A nanobody against a bacterial Bro-N domain-containing protein

The target is a bacterial Bro-N domain-containing protein, possibly just one domain of it: MPNEKLYVEVIVRFDTGGNVIPKEIVWHDGRHFSIDRILDVRQAASLKAGGQGDRYTIRIGGQLRYLFFERSAERTGRTLGKWFITAA

The binder starts as this nanobody: QVQLAETGGGLVQPGGARTLSCAASESISRFDYMGWYRQAPGKPRELVAEIKSDGSTKYGDSLKGRFTISRDNAANTVNLQMNNLAPEDTALYYCNAGLKGDGIPPFYWGQGTQVTVSS

Structure prediction before any mutation:
Amino acid sequence: MPNEKLYVEVIVRFDTGGNVIPKEIVWHDGRHFSIDRILDVRQAASLKAGGQGDRYTIRIGGQLRYLFFERSAERTGRTLGKWFITAA
Amino acid sequence: QVQLAETGGGLVQPGGARTLSCAASESISRFDYMGWYRQAPGKPRELVAEIKSDGSTKYGDSLKGRFTISRDNAANTVNLQMNNLAPEDTALYYCNAGLKGDGIPPFYWGQGTQVTVSS
Repeated sequence: MPNEKLYVEVIVRFDTGGNVIPKEIVWHDGRHFSIDRILDVRQAASLKAGGQGDRYTIRIGGQLRYLFFERSAERTGRTLGKWFITAA
Repeated sequence: QVQLAETGGGLVQPGGARTLSCAASESISRFDYMGWYRQAPGKPRELVAEIKSDGSTKYGDSLKGRFTISRDNAANTVNLQMNNLAPEDTALYYCNAGLKGDGIPPFYWGQGTQVTVSS
């Protein structure tokens, strides 16, 4: 695992069209950071064999940040994927 | 550029103890939080312990009071005292620190120090 990722809890909304809309990042100390706006969503490079991910460009706390969704390659688990942000 | 350096890893017998130290290139007073994560082979990186600038601490769910995080302002380090170590504690231990400021802290990782608990 690269030393640049920090996996984070994300509160998401699924709309009636099945779109995933991240709403908040929950920091590991319990602080909640609200996502003000999603500006763009693009497919990111595969993070492992059989897996793919998405990069969300978000406005959060008045700043632009990248939020990554790393999709699970497993077809039998309840885990859809993991969210991470990158180190400075 | 913030740099974090871990020391104190190595081989230890089950039931043993070990103290890890994380030295920072900046004054530790500049960080909103500092802490420790660990990663065993084939497993995700998980929180071990965190100390915030106000002194409050948080520990990972699986540690059951065996580990203690503390700040040493004179040495400019954050230390992890690990007691009653077991083979399941074998992992690469990483220092993590986030700078004070508004919004999501800019954060940094150390290179890691290996702790191996062998029977």

The site spans several of the target's strands, which supply hydrophobic L6, I25, W27, F33, I60 and I85, with R31 and R65 nearby. Its loops add H28, D29, G61, A87 and A88. The nanobody lays CDR3 over the hydrophobic residues, while CDR1 and CDR2 meet the stretch from W27 to R31.

Every structure and binding verdict here is computed, and none is measured. Numbering is sequential along each chain, with no antibody scheme, and from here on residues are the binder's unless assigned to the target. Each design is built on, and compared with, the best so far, which we call the template.

Take N96->R + I104->L + F107->L, all in CDR3. N96 has no steady contact, I104 rests on target W27, F33 and I60, and F107 on target L6, W27 and I85 to A87. Is the change positive, negative or null for affinity? Strongly negative, the prediction says, and no reliable pose emerges. Reshaping both hydrophobic side chains may spoil the fit, though the new arginine could also be responsible.

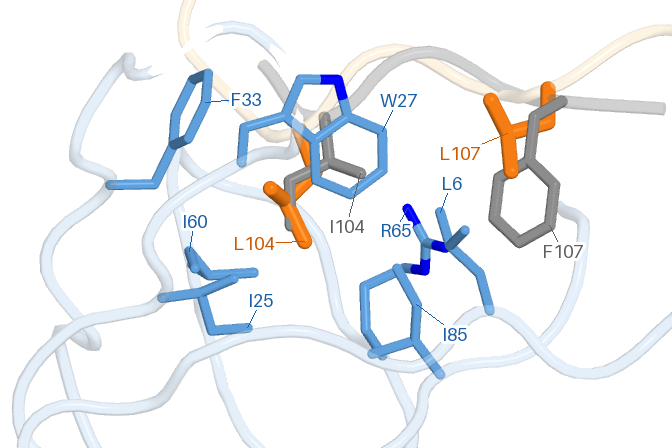
I104->L and F107->L near target L6, W27, F33 and I85, with old side chains gray, new ones orange and target residues blue. In every panel, a dashed line is a polar contact in that particular model; the description keeps to bonds found in a majority of the models.

In CDR1, I28 has no lasting contact, while CDR3's D102 and P106 only graze target Q63 and A88, respectively. Is I28->L + D102->P + P106->S a stronger binder? Yes, it is predicted to be stronger, and it becomes the template. The new side chains still touch little, but the backbone of I104 gains a hydrogen bond to target R65. Moving a proline along the loop may seat CDR3 better, although no single mutation can take the credit.

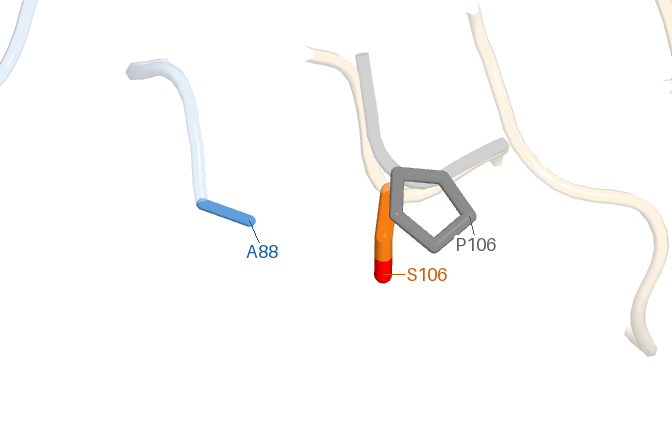
P106->S beside target A88.

Suppose we can afford only designs that improve binding. E50 in CDR2 hydrogen-bonds to target H28, and P105 lies against target W27. Does E50->Y + P105->A qualify? It doesn't; predicted binding falls steeply, with no dependable pose. Tyrosine may crowd the histidine, and alanine gives up a ring that can both stiffen the loop and stack on tryptophan.

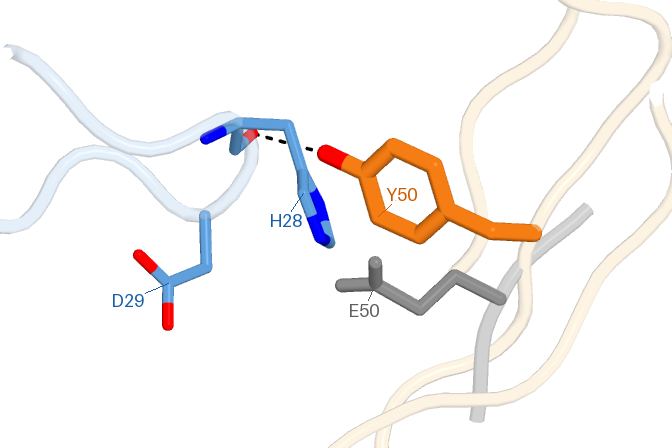
E50->Y beside target H28 and D29.

G103 brushes target F33 and G61, and I104 now sits among target I25, W27, F33 and I60. Does G103->S + I104->L cost us anything? No cost; modelled binding holds about level, and we keep the template. Serine hydrogen-bonds to the backbone of target I60 and G61, while leucine keeps the old contacts and adds packing on target R65 and I85. Leucine evidently can fit here, but extra contacts need not bring a gain.

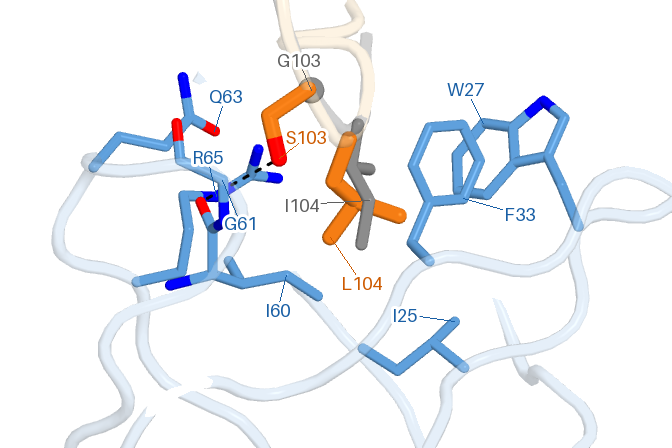
G103->S and I104->L among target W27, F33, I60, G61 and R65.

Y33 in CDR1 starts out against target W27 and H28, and F107 fills the space by target L6 and I85. What does Y33->L + F107->H do to affinity? It lowers it sharply in the prediction, leaving the pose uncertain. Leucine lacks a flat ring, and histidine brings polar atoms to a greasy surface; either could hurt.

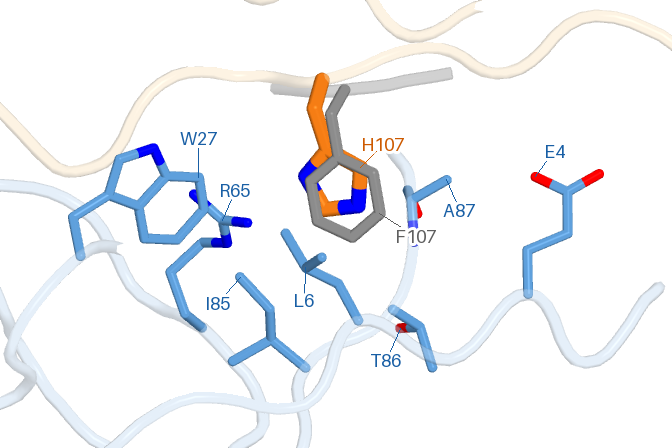
F107->H near target L6, W27 and I85.

K52 in CDR2 forms a salt bridge with target D29, while P105 and F107 both touch target W27. With K52->S + P105->L + F107->N, would the complex be more or less stable? Far less stable, as computed, and the binder finds no convincing placement. Losing a charge pair and two rings together probably removes too much support.

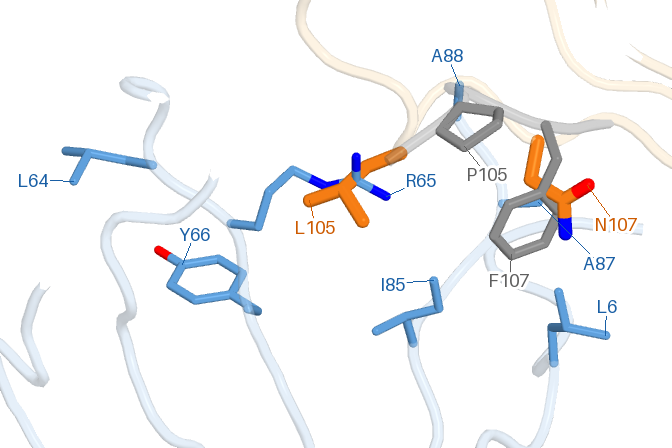
P105->L and F107->N near target L6, R65 and I85, with the variant laid onto the earlier design's pose.

D32 in CDR1 pairs with target R31, though it also lies near the like charge of target D29, and P105 leans on target W27. Would you rate D32->V + P105->M positive, negative or null? Negative, most likely, and by a wide margin. The binder is modelled in a different pose, where neither new residue holds a contact. The salt bridge, the proline or both may help fix the original orientation.

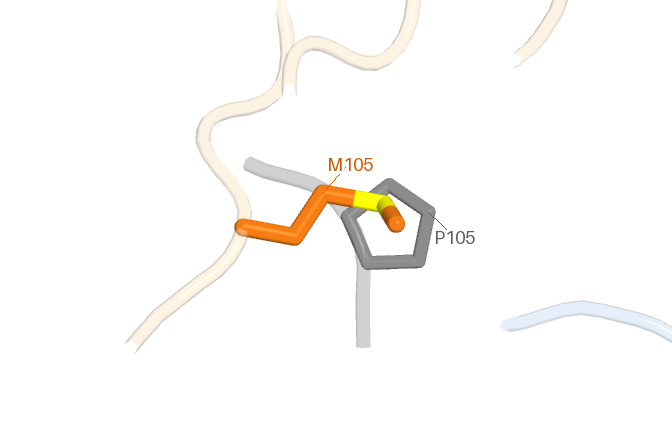
P105->M, with the old binder laid onto the new pose and no target residue close enough to draw.

Consider K52->R + S106->P + Y108->I. K52 pairs with target D29, S106 skims target R65 and A88, and Y108 rests on that same alanine. Is this a stronger binder? No, it is predicted to be much weaker. Arginine keeps the salt bridge but presses against positive target R31, isoleucine loses hold of the target, and K58 loses its hydrogen bond to the backbone of target H28. Repulsion and lost packing are plausible causes, as is the restored proline.

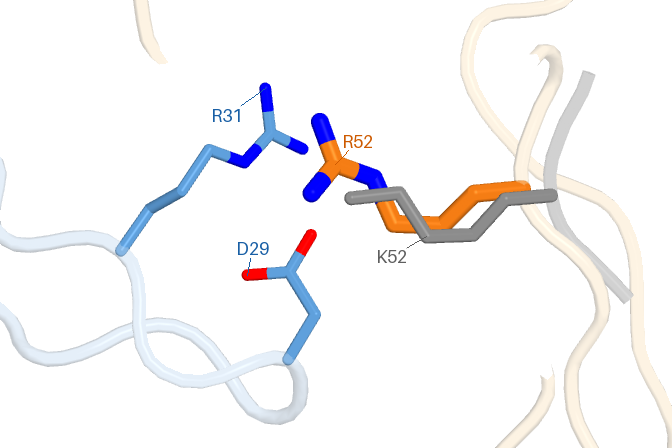
K52->R beside target D29 and R31.

I104, P105 and F107 all meet target W27 and together cover the hydrophobic patch. If only improvements earn a place, does I104->F + P105->V + F107->L qualify? It doesn't; expected binding drops heavily, and no pose can be trusted. All three remain nonpolar, which suggests that the patch asks for shape as well as greasiness.

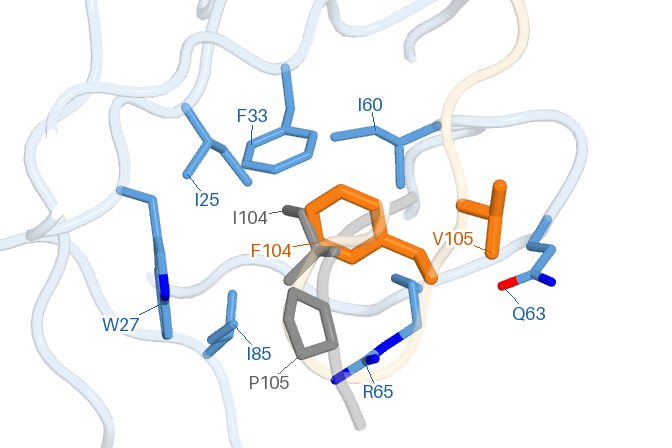
I104->F and P105->V near target I25, W27, F33 and I60.

In CDR2, E50 hydrogen-bonds to target H28, and K58 to that residue's backbone. Does E50->N + K58->Y cost us any binding? No, it gains binding in the prediction, and this design becomes the template. Both hydrogen bonds go, as does the contact of F107 with target W27. Asparagine only just reaches the histidine, while tyrosine packs against it. Ring packing may be worth more here than polar bonds that compete with water, but the two mutations cannot be separated.

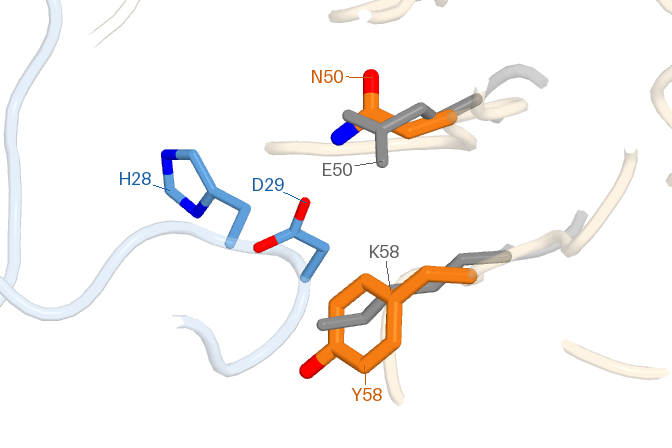
E50->N and K58->Y beside target H28 and D29.

Y33 now rests on target W27, and Y58 on target H28. What does Y33->F + Y58->D do to affinity? It lowers predicted affinity a great deal. Phenylalanine still meets the tryptophan, but aspartate leaves the histidine and grazes target D29, and framework W109 loses its hydrogen bond to the backbone of target K5. Trading a ring for an acid beside another acid is a likely cause, though the missing hydroxyl at 33 may matter too.

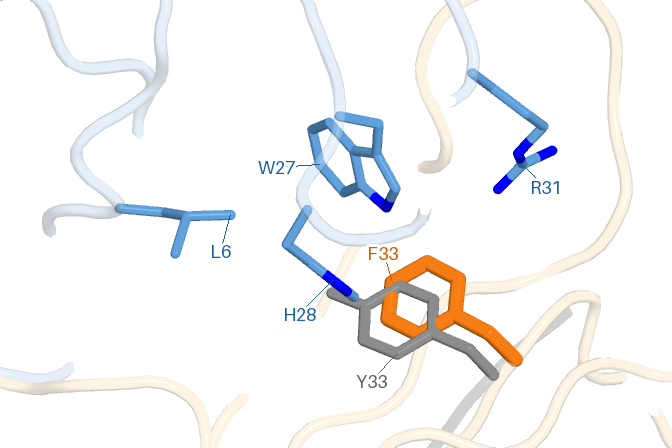
Y33->F near target L6, W27, H28 and R31.

K52, Y58 and P105 lie against target D29, H28 and W27, respectively. Would K52->V + Y58->F + P105->I make the complex more or less stable? Much less stable, we predict, with no settled pose. Phenylalanine keeps the ring, so suspicion falls more on the lost charge and the lost proline.

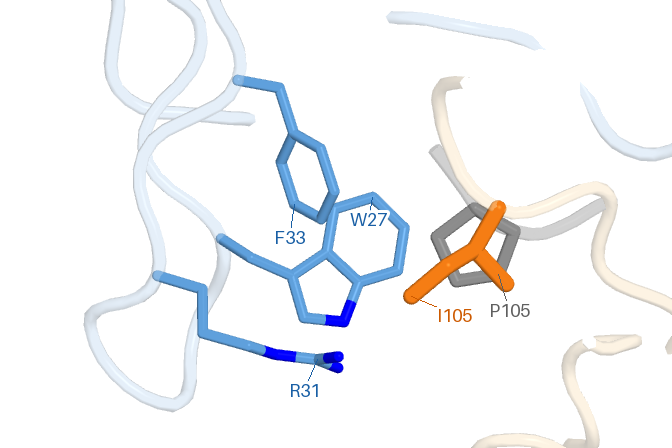
P105->I near target W27, R31 and F33.

P105 touches target W27, F107 covers target L6 and I85 to A87 while bonding backbone to backbone with target A88, and Y108 lies on that alanine. Is P105->G + F107->I + Y108->M positive, negative or null? Most likely negative, and heavily so; the modelled binder has no clear position. Glycine probably loosens the loop just as it loses two aromatic rings.

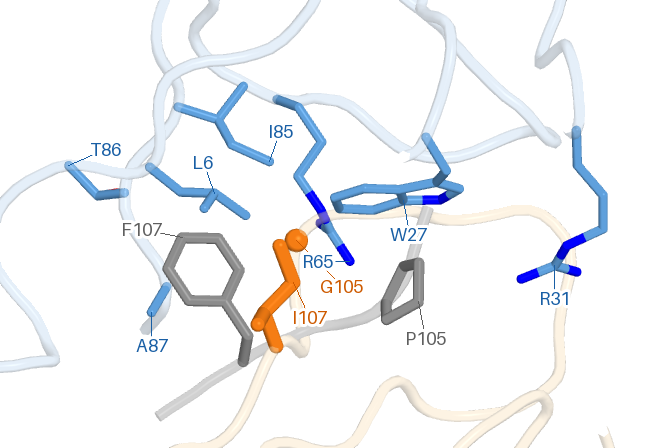
P105->G and F107->I near target L6, W27 and I85.

D32 pairs with target R31, Y33 meets target W27, and I104 nestles among target I25, W27, F33, I60, R65 and I85. Is D32->Y + Y33->M + I104->F a stronger binder? No, it is computed to be far weaker, without a credible pose. CDR1 surrenders its salt bridge and its original ring while CDR3 must house more bulk, and any of these could contribute.

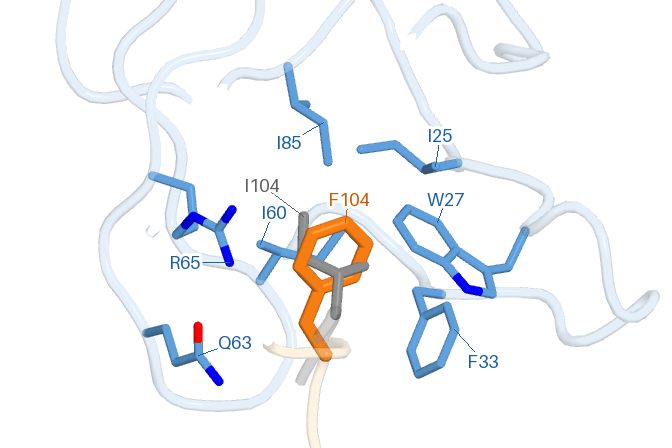
I104->F among target I25, W27, F33, I60 and I85.

I104 occupies that hydrophobic pocket, and S106 makes only glancing contact with target R65 and A88. On a budget reserved for improvements, does I104->F + S106->L qualify? It doesn't; predicted binding goes down, plainly though not drastically. Phenylalanine keeps isoleucine's partners and leucine packs on target R65, so the contacts do not explain the loss. The larger side chains may strain the loop.

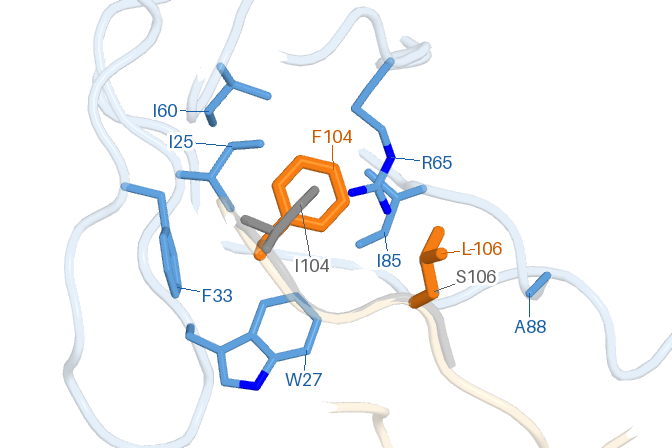
I104->F and S106->L near target W27, F33, R65 and A88.

G103 lightly touches target F33, I60 and G61, and Y108 sits on target A88. Does G103->N + Y108->I cost us anything? Yes, much of the predicted binding is lost. Asparagine hydrogen-bonds to target Q63 and the backbone of target I60, but isoleucine again makes no steady contact. I104 also lets go of target R65, and Y58 of target H28. Both designs with isoleucine at 108 fare badly, which suggests a role for the tyrosine without proving one.

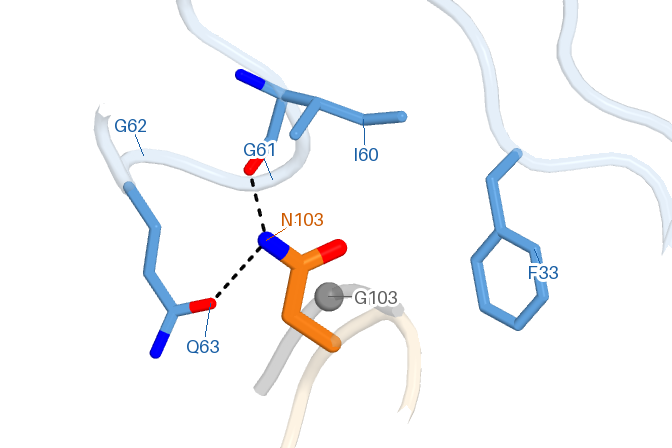
G103->N near target I60, G61 and Q63.

Y33, K52 and Y58 line up against target W27, D29 and H28, respectively. What does Y33->F + K52->L + Y58->R do to affinity? It lowers it greatly, by prediction. Phenylalanine packs on target W27 and H28, leucine on target D29, and arginine hydrogen-bonds to the backbone of target H28 and D29. Yet framework Y37 and W109 lose their hydrogen bonds to target H28 and K5, and I104 slips off target I85. The local gains may come at the price of a poorer overall fit.

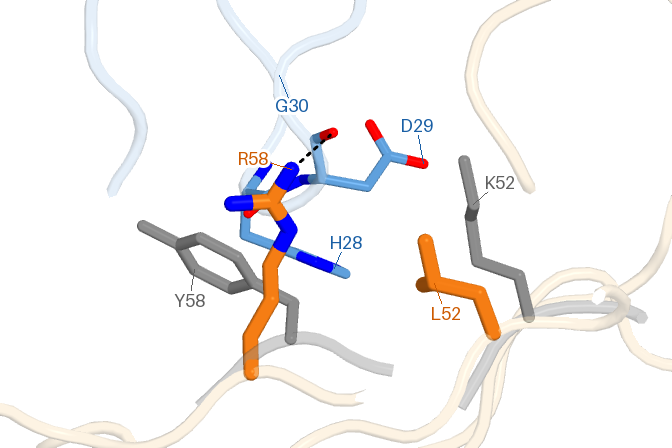
K52->L and Y58->R beside target H28, D29 and G30.

Y33 and I104 both touch target W27, with I104 also reaching the hydrophobic residues around it. Would Y33->Q + I104->S leave the complex more or less stable? Far less stable in the model, which offers no firm pose. Polar side chains are probably poor cover for this nonpolar surface.

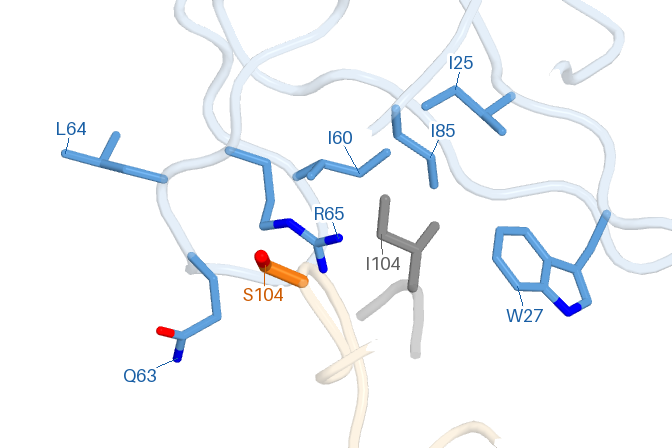
I104->S near target I25, W27 and I60, with the variant laid onto the earlier design's pose.

Y33 lies on target W27, and F107 between target L6 and I85 to A87. How would you rate Y33->W + F107->M for affinity? Strongly negative, most likely, and the computed pose is unreliable. Tryptophan may be too large for its place, and flexible methionine may not substitute for a flat ring.

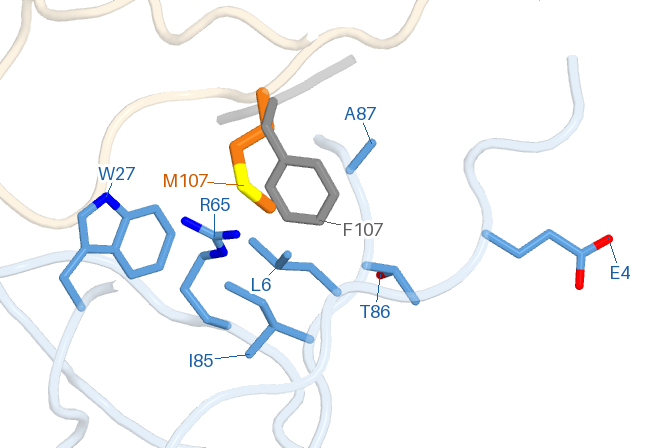
F107->M near target L6, W27, I85 and A87.

The best design overall carries I28->L + E50->N + K58->Y + D102->P + P106->S. It is predicted to bind far better than the start, with moderate confidence in its interface. Its sequence is: QVQLAETGGGLVQPGGARTLSCAASESLSRFDYMGWYRQAPGKPRELVANIKSDGSTYYGDSLKGRFTISRDNAANTVNLQMNNLAPEDTALYYCNAGLKGPGIPSFYWGQGTQVTVSS

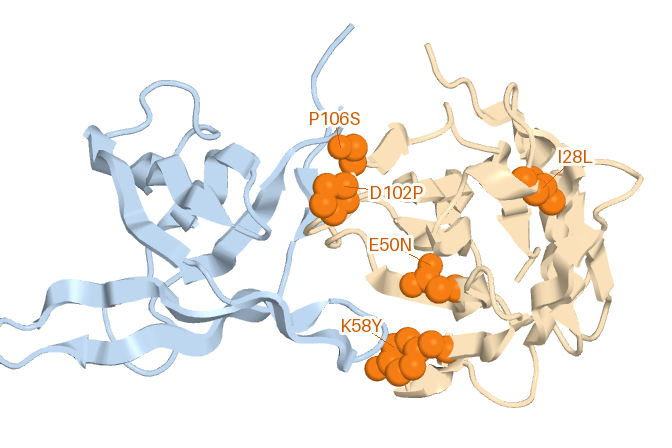
The whole final complex, with the target pale blue, the binder pale orange and side chains that differ from the start as orange spheres.

So what does this target want? The predictions favor a CDR3 that fits closely over its hydrophobic strands. Position 104 suits a branched aliphatic side chain, isoleucine or perhaps leucine, against target I25, W27, F33 and I60, with its backbone bonded to target R65. They favor proline at 105 on target W27, phenylalanine at 107 by target L6 and I85, and tyrosine at 108 on target A88. Proline at 102 with serine at 106 belongs to the preferred loop, and framework Y37 and W109 add packing on target L6.

At the polar edge, the predictions favor aspartate at 32 for target R31, tyrosine at 33 for target W27, lysine at 52 for target D29, and tyrosine at 58, together with asparagine at 50, for target H28. They argue against replacing Y33, P105 or F107, putting a bulky or polar side chain at 104, or placing like charges by target D29 and R31. Because the mutations always come in groups, each preference is an inference, and more contacts alone do not guarantee better predicted binding.